The starting design was a nanobody against a cupin type-2 domain-containing protein from Dikarya, and it sat against the target's loops and nearby strands using both its CDRs and its framework. All structures and outcomes described here were computed, and none has been tested in the laboratory.

Target sequence: MPATSIPSILQSFTTLWSPRLVATVNDTDIKVAKLDGPFIFHAHPDSDELFYVLSGELTLEIEGADSVEMTAGDVYVVKRGVSHRPVARRAEVLMVERIGTVNTGDQPVSERTRVPEDVRGADT

Starting nanobody: EVQLVESGGGLVQAGGSLRLSCAASGSGFRVLQMGWYRQAPGKQRVVVASIPDSGNTNYSNSVKGRFTISRDNAKNTVYLQMNSLKPEDTAVYYCWLLTTSFDDYWGQGTQVTVSS

Residues are numbered sequentially along each chain, without an antibody numbering scheme. The binder's Q33, Y37, V47, S50 and W96 gathered around the target's F41, while its L32, Q33 and L98 lay against the target's I40. Polar contacts bordered this patch: the binder's Y37 hydrogen-bonded to the target's E61 and R85, its S50 hydrogen-bonded to E63, and its D104 formed a salt bridge with R85. Each trial was built on and compared with the best design so far, called the template. All substitutions were in the binder.

The first trial, S50Q/F102H, changed the CDR2 serine that touched the target's F41 and E63 and the CDR3 phenylalanine that packed against the target's R112. The result was a large predicted loss, and the variant could not be placed reliably on the target. Glutamine may have been too long for the serine's site, or histidine too polar a replacement for phenylalanine, but the effects could not be separated.

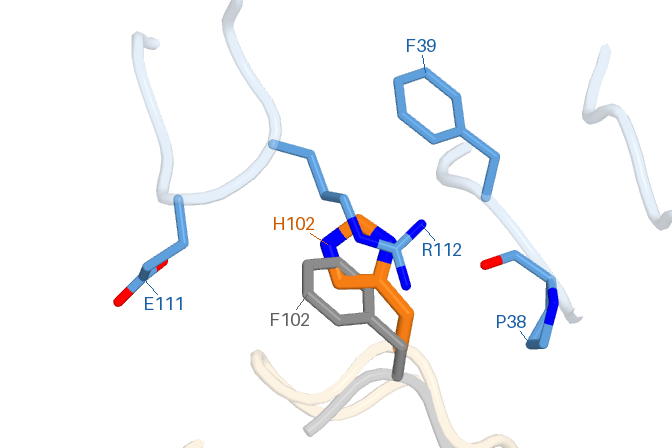
F102H laid onto the template's pose near the target's P38, F39, E111 and R112, with the old side chain gray, the new one orange and target residues blue. These views use one predicted model apiece and draw its polar contacts as dashes; a bond that most other predictions lack is treated as absent in the text.

S54D/L98V altered a CDR2 serine that only grazed the target's P108 and a CDR3 leucine resting on its P38 and I40. This variant was a far poorer predicted binder, with no dependable pose. The shorter valine may have fallen short of the leucine's partners, although the added charge could also have been responsible.

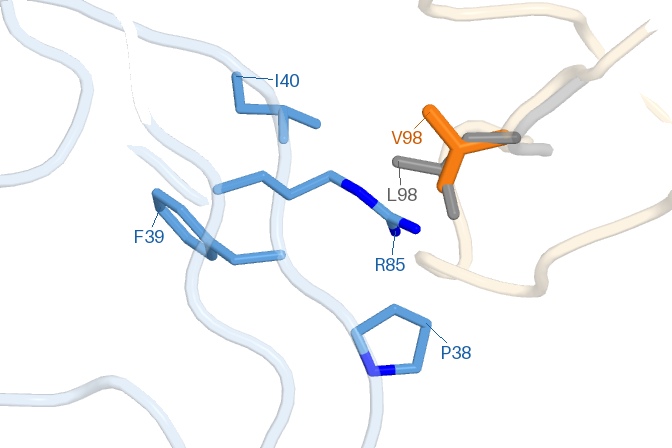
L98V beside the target's P38, F39, I40 and R85.

F102Q, made alone, replaced the ring lying against the target's R112 with an amide. It was predicted to weaken binding greatly, and the binder's position became uncertain. An aromatic face can lie along an arginine and attract its positive charge, a role that flexible, polar glutamine probably could not fill.

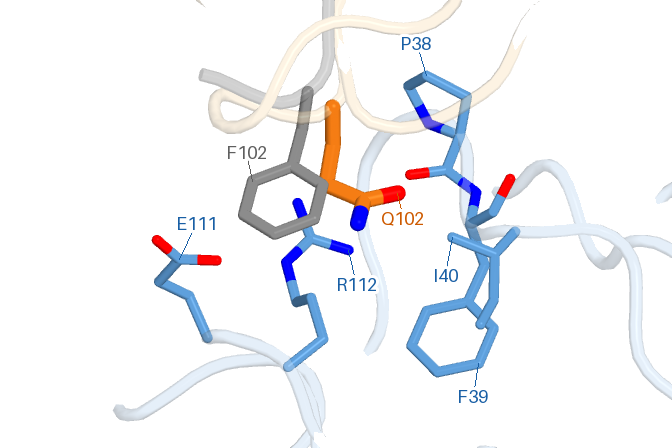
F102Q laid onto the template's pose by the target's P38, F39, I40, E111 and R112.

In CDR2, P52L replaced a proline in faint contact with the target's Q107. A clear predicted loss followed. The leucine packed against the target's Q107 and P108, but the binder's Q33 no longer packed against the target's I40. Extra bulk at the edge may have shifted the binder at the expense of a more central contact.

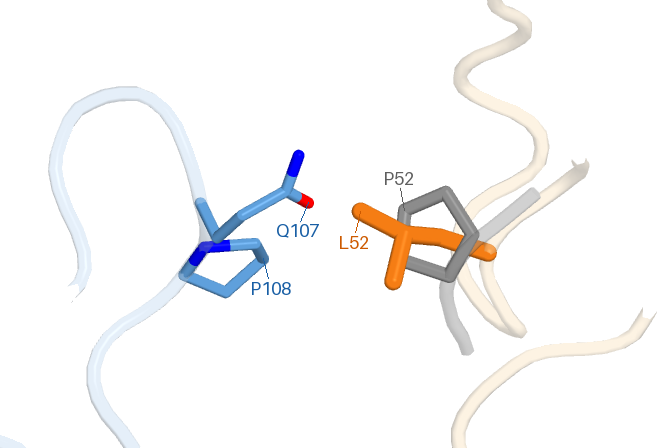
P52L with the target's Q107 and P108.

L98F put an aromatic ring in place of the leucine on the target's P38 and I40. Predicted binding was essentially unchanged, and the substitution was not kept. The phenylalanine retained both contacts and reached the target's F39, while the binder's T100 and F102 came to rest on the target's E111. There was apparently room for a ring, but more packing alone brought no advantage.

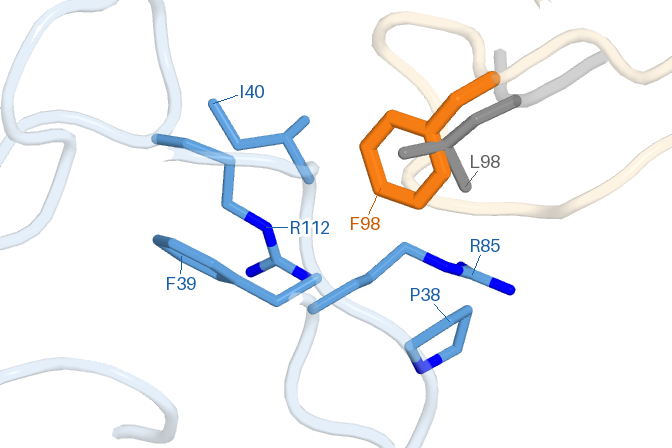
L98F among the target's P38, F39, I40, R85 and R112.

The next trial, S54Y/F102M, enlarged the serine near the target's P108 and exchanged the ring on its R112 for a flexible hydrophobic chain. Predicted binding fell sharply, and no convincing arrangement of the complex emerged. Methionine may have been a poor stand-in for a flat ring, though crowding by the tyrosine could not be excluded.

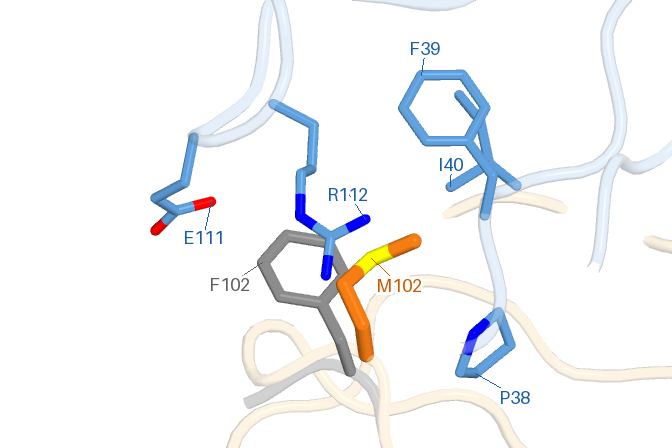
F102M laid onto the template's pose near the target's P38, F39, I40, E111 and R112.

F102D offered the target's R112 a negative charge in place of the phenylalanine it had touched. This gave a large predicted loss and left the pose undefined. A salt bridge might have seemed possible, but aspartate is short, costly to remove from water and liable to repulsion by the target's neighboring E111. As with glutamine, the missing ring was a likely cause.

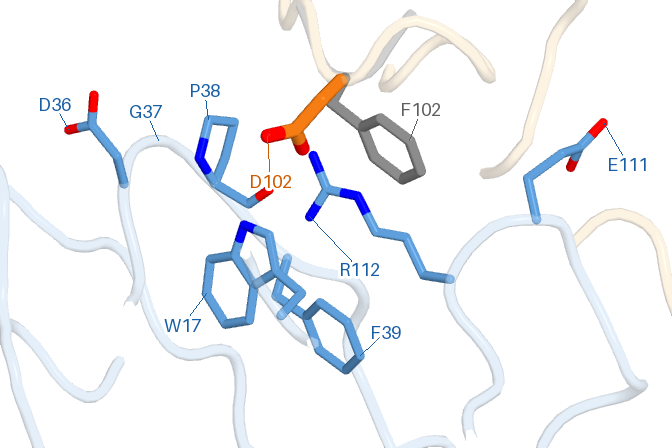
F102D laid onto the template's pose amid the target's W17, D36, G37, P38, F39, E111 and R112.

G55L/Y59R changed two CDR2 residues: a glycine with no stable target contact and a tyrosine that brushed the target's E63. The pair was predicted to strengthen binding, and this variant became the template. Neither new side chain touched the target consistently, so the contacts did not explain the gain, and neither substitution could be credited alone.

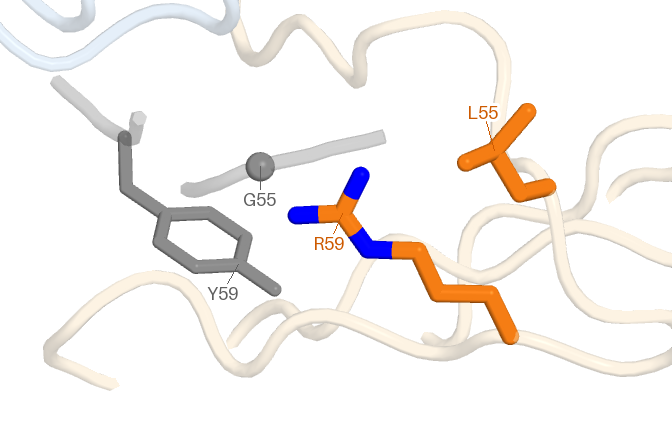
G55L/Y59R, with the old binder laid onto the new pose and no target residue near enough to draw.

W96F reduced the CDR3 tryptophan that packed against the target's F41 and R85 to a single ring. The outcome was a much poorer predicted binder. Phenylalanine held on to F41 but lost R85, and a new contact between the binder's T100 and the target's E111 did not compensate. The broad indole was probably needed to span both partners.

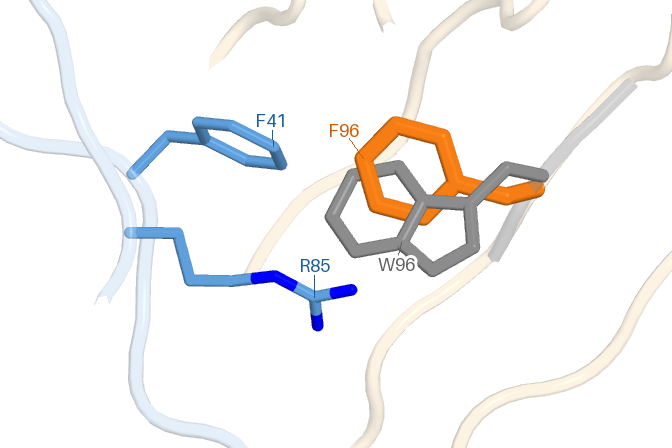
W96F with the target's F41 and R85.

T100S removed a methyl group from a CDR3 residue that lightly touched the target's E111. It made little difference to predicted binding, and the template stayed. Serine made the same slight contact; elsewhere, the binder's R30 formed a salt bridge with E111 and its L32 left the target's I40. Position 100 seemed too peripheral for the methyl group to matter.

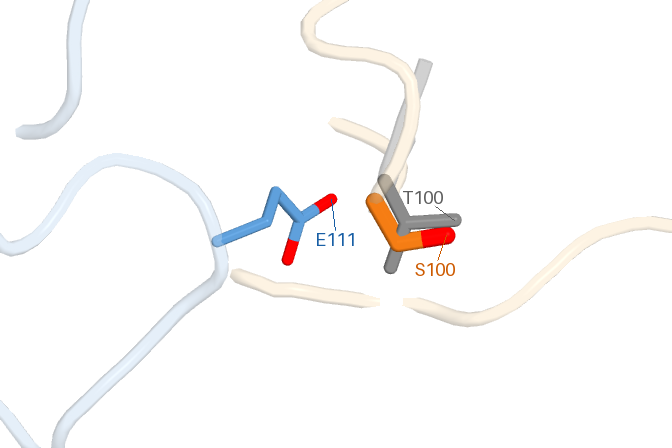
T100S next to the target's E111.

S50V/F102Y removed the hydroxyl that bonded to the target's E63 and added one to the ring that, in this template, packed against the target's I40 and R112. The predicted loss was large, with no trustworthy pose. Valine cannot donate a side-chain hydrogen bond to glutamate, which made it a plausible culprit, though this trial alone could not assign the cause.

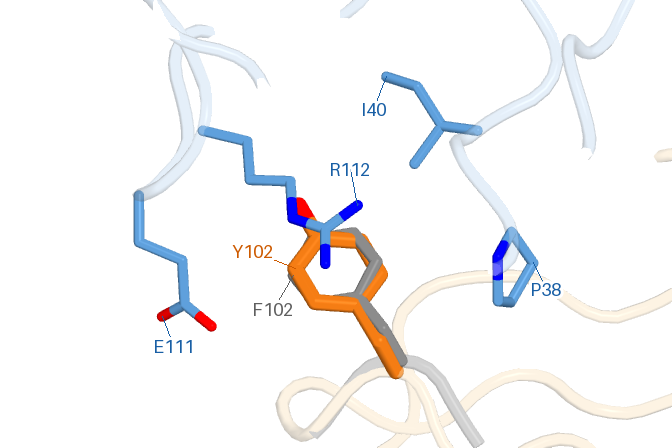
F102Y laid onto the template's pose near the target's P38, I40, E111 and R112.

P52D/F102Y paired the same change at the ring on the target's I40 and R112 with an aspartate in place of the proline near its Q107. Predicted binding held about level, and neither substitution was carried forward. D52 hydrogen-bonded to Q107, while Y102 packed against the target's F39, I40 and R112 and hydrogen-bonded to its S110. The binder's R59 also gained a salt bridge with the target's D106. Tyrosine could thus be accommodated, at least alongside D52, which pointed to S50V as the likelier source of the preceding loss.

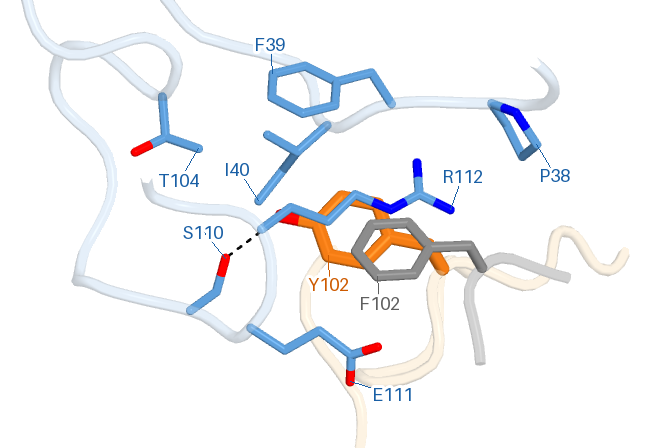
F102Y among the target's P38, F39, I40, T104, S110, E111 and R112.

D104G deleted the CDR3 side chain that touched the target's P38 and paired with its R85. It was predicted to weaken binding severely, and the binder no longer had a well-defined position. Loss of the salt bridge was the likely reason, perhaps compounded by the flexibility of glycine.

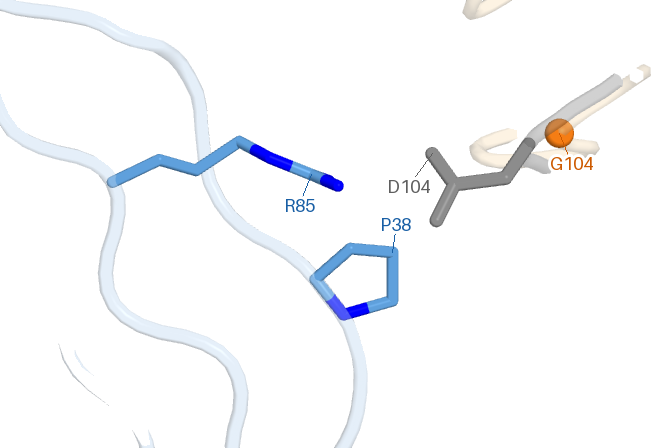
D104G laid onto the template's pose by the target's P38 and R85.

In CDR1, Q33I replaced a glutamine that packed against the target's I40 and F41 and hydrogen-bonded to the F41 backbone and to Q107. A large predicted loss resulted, again without a credible pose. Isoleucine might have suited the hydrophobic neighbors, but it lacks the amide whose hydrogen bonds probably held this loop in register.

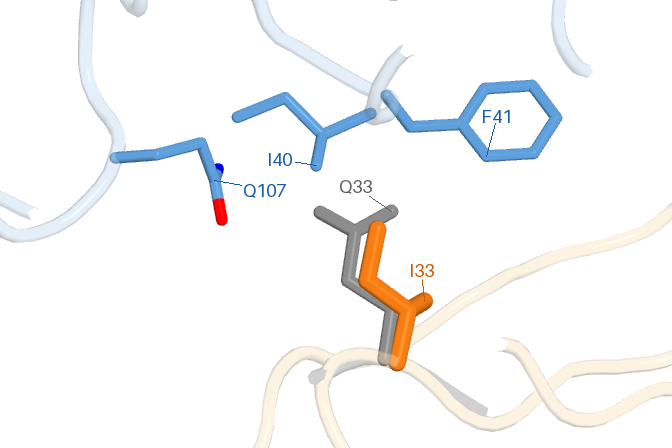
Q33I laid onto the template's pose near the target's I40, F41 and Q107.

S50T/D104S added a methyl group to the serine on the target's F41 and E63 and removed the charge facing its R85. The variant was a far poorer predicted binder and could not be positioned with confidence. Given the result with D104G, losing the salt bridge may have been enough, so tolerance for threonine at 50 remained unknown.

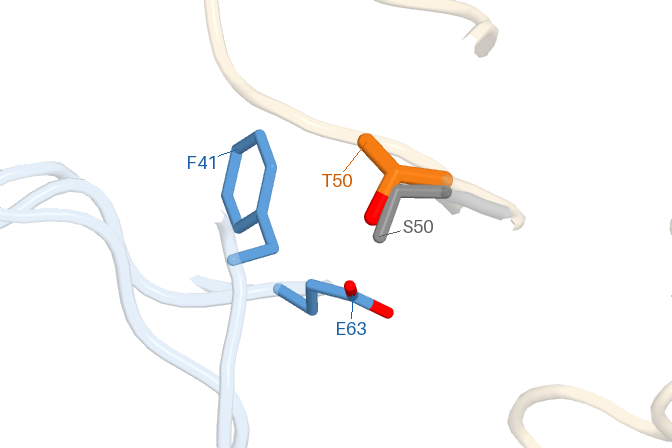
S50T laid onto the template's pose beside the target's F41 and E63.

P52L/F102G revisited the proline near the target's Q107 and stripped away the ring on its I40 and R112. Predicted binding dropped steeply, and no reliable complex was obtained. P52L alone had caused a milder loss in the starting design, so removal of the ring probably added to the damage.

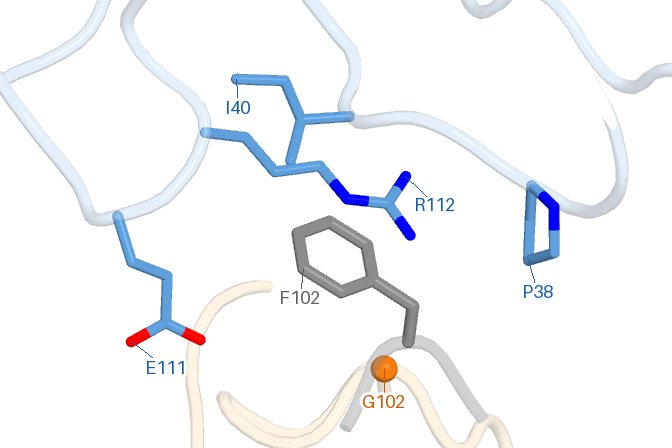
F102G laid onto the template's pose near the target's P38, I40, E111 and R112.

F102W enlarged that same ring on the target's I40 and R112. There was no appreciable predicted change, and phenylalanine was retained. Tryptophan kept R112 and traded I40 for the target's P38 and F39; the binder's V46 gained contact with the target's A65, while its L32 lost I40. The site appeared to favor a large aromatic face without demanding one exact shape.

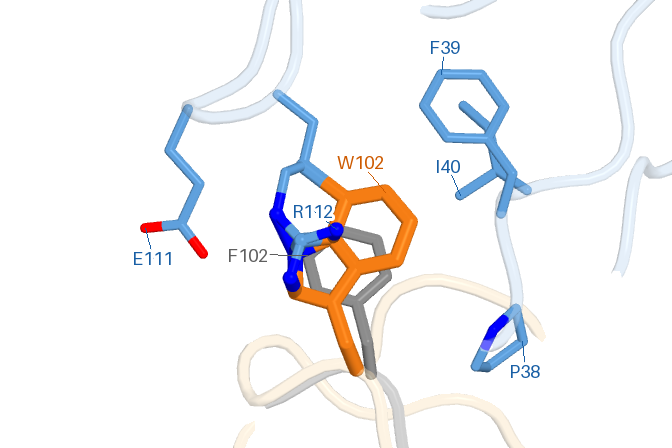
F102W among the target's P38, F39, I40, E111 and R112.

S50F placed a bulky ring where the serine had touched the target's F41 and bonded to its E63. This brought a large predicted loss and an unresolved pose. Phenylalanine could not make the hydrogen bond and probably crowded F41, in keeping with the losses in every other variant that enlarged this residue.

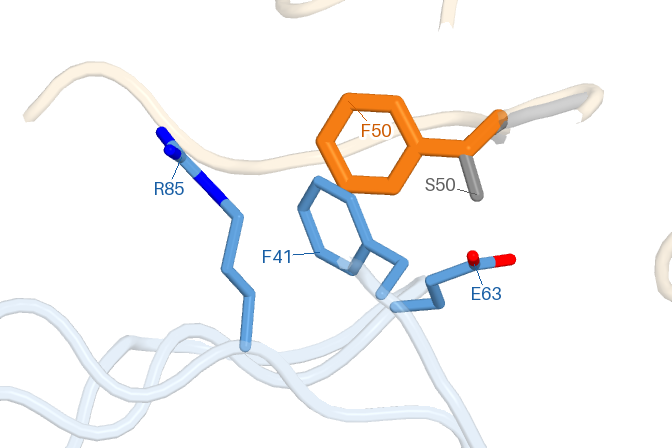
S50F laid onto the template's pose by the target's F41, E63 and R85.

L98Y replaced the leucine, which in this template packed against the target's I40, with a ring bearing a hydroxyl. It gave a predicted gain and became the template. Tyrosine packed against the target's P38, F39, I40 and R112 and hydrogen-bonded to the P38 backbone and to R112. The binder's R30 gained a salt bridge with the target's E111, while its L32 lost I40. Those two shifts had also accompanied the neutral T100S, and phenylalanine at 98 had been neutral too, so the hydroxyl's bonds were the likeliest explanation, although L98F had been tested on the earlier template.

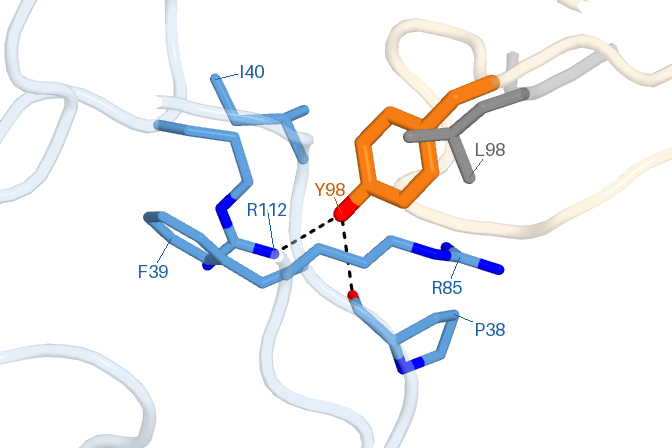
L98Y among the target's P38, F39, I40, R85 and R112.

The best design overall therefore carried G55L/Y59R/L98Y. It was a far better predicted binder than the starting nanobody, although confidence in its modelled interface was only moderate.

Final nanobody: EVQLVESGGGLVQAGGSLRLSCAASGSGFRVLQMGWYRQAPGKQRVVVASIPDSLNTNRSNSVKGRFTISRDNAKNTVYLQMNSLKPEDTAVYYCWLYTTSFDDYWGQGTQVTVSS

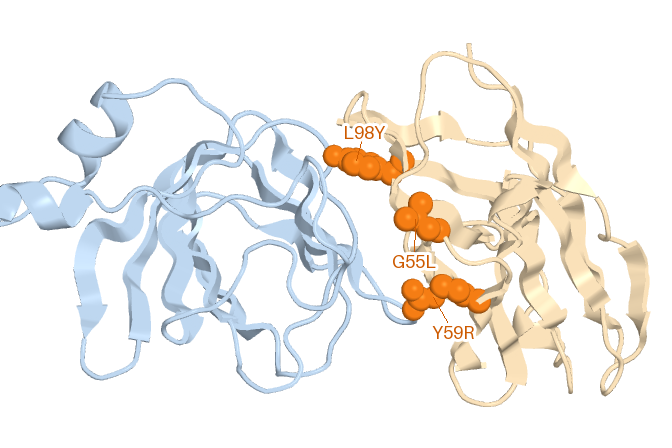
The whole final complex, with the target pale blue, the binder pale orange and the side chains that differ from the start shown as orange spheres.

Taken together, the predictions favored a binder that enclosed the target's I40 and F41 and satisfied the polar groups around them. On the binder, that meant a glutamine at 33 to bond to the F41 backbone, a small serine at 50 for E63, a broad tryptophan at 96 spanning F41 and R85, and an aspartate at 104 to pair with R85. Tyrosine was preferred at 98, where it could both pack and hydrogen-bond, and position 102 called for phenylalanine or another large aromatic against R112. The binder's framework residues Y37 and V47 contacted F41 in both the starting and final designs but were never varied, and L55 with R59 helped as a pair for reasons the contacts did not reveal. The changes to avoid were bulk at 50, leucine at 52, a smaller ring at 96, and loss of the amide at 33, the ring at 102 or the charge at 104.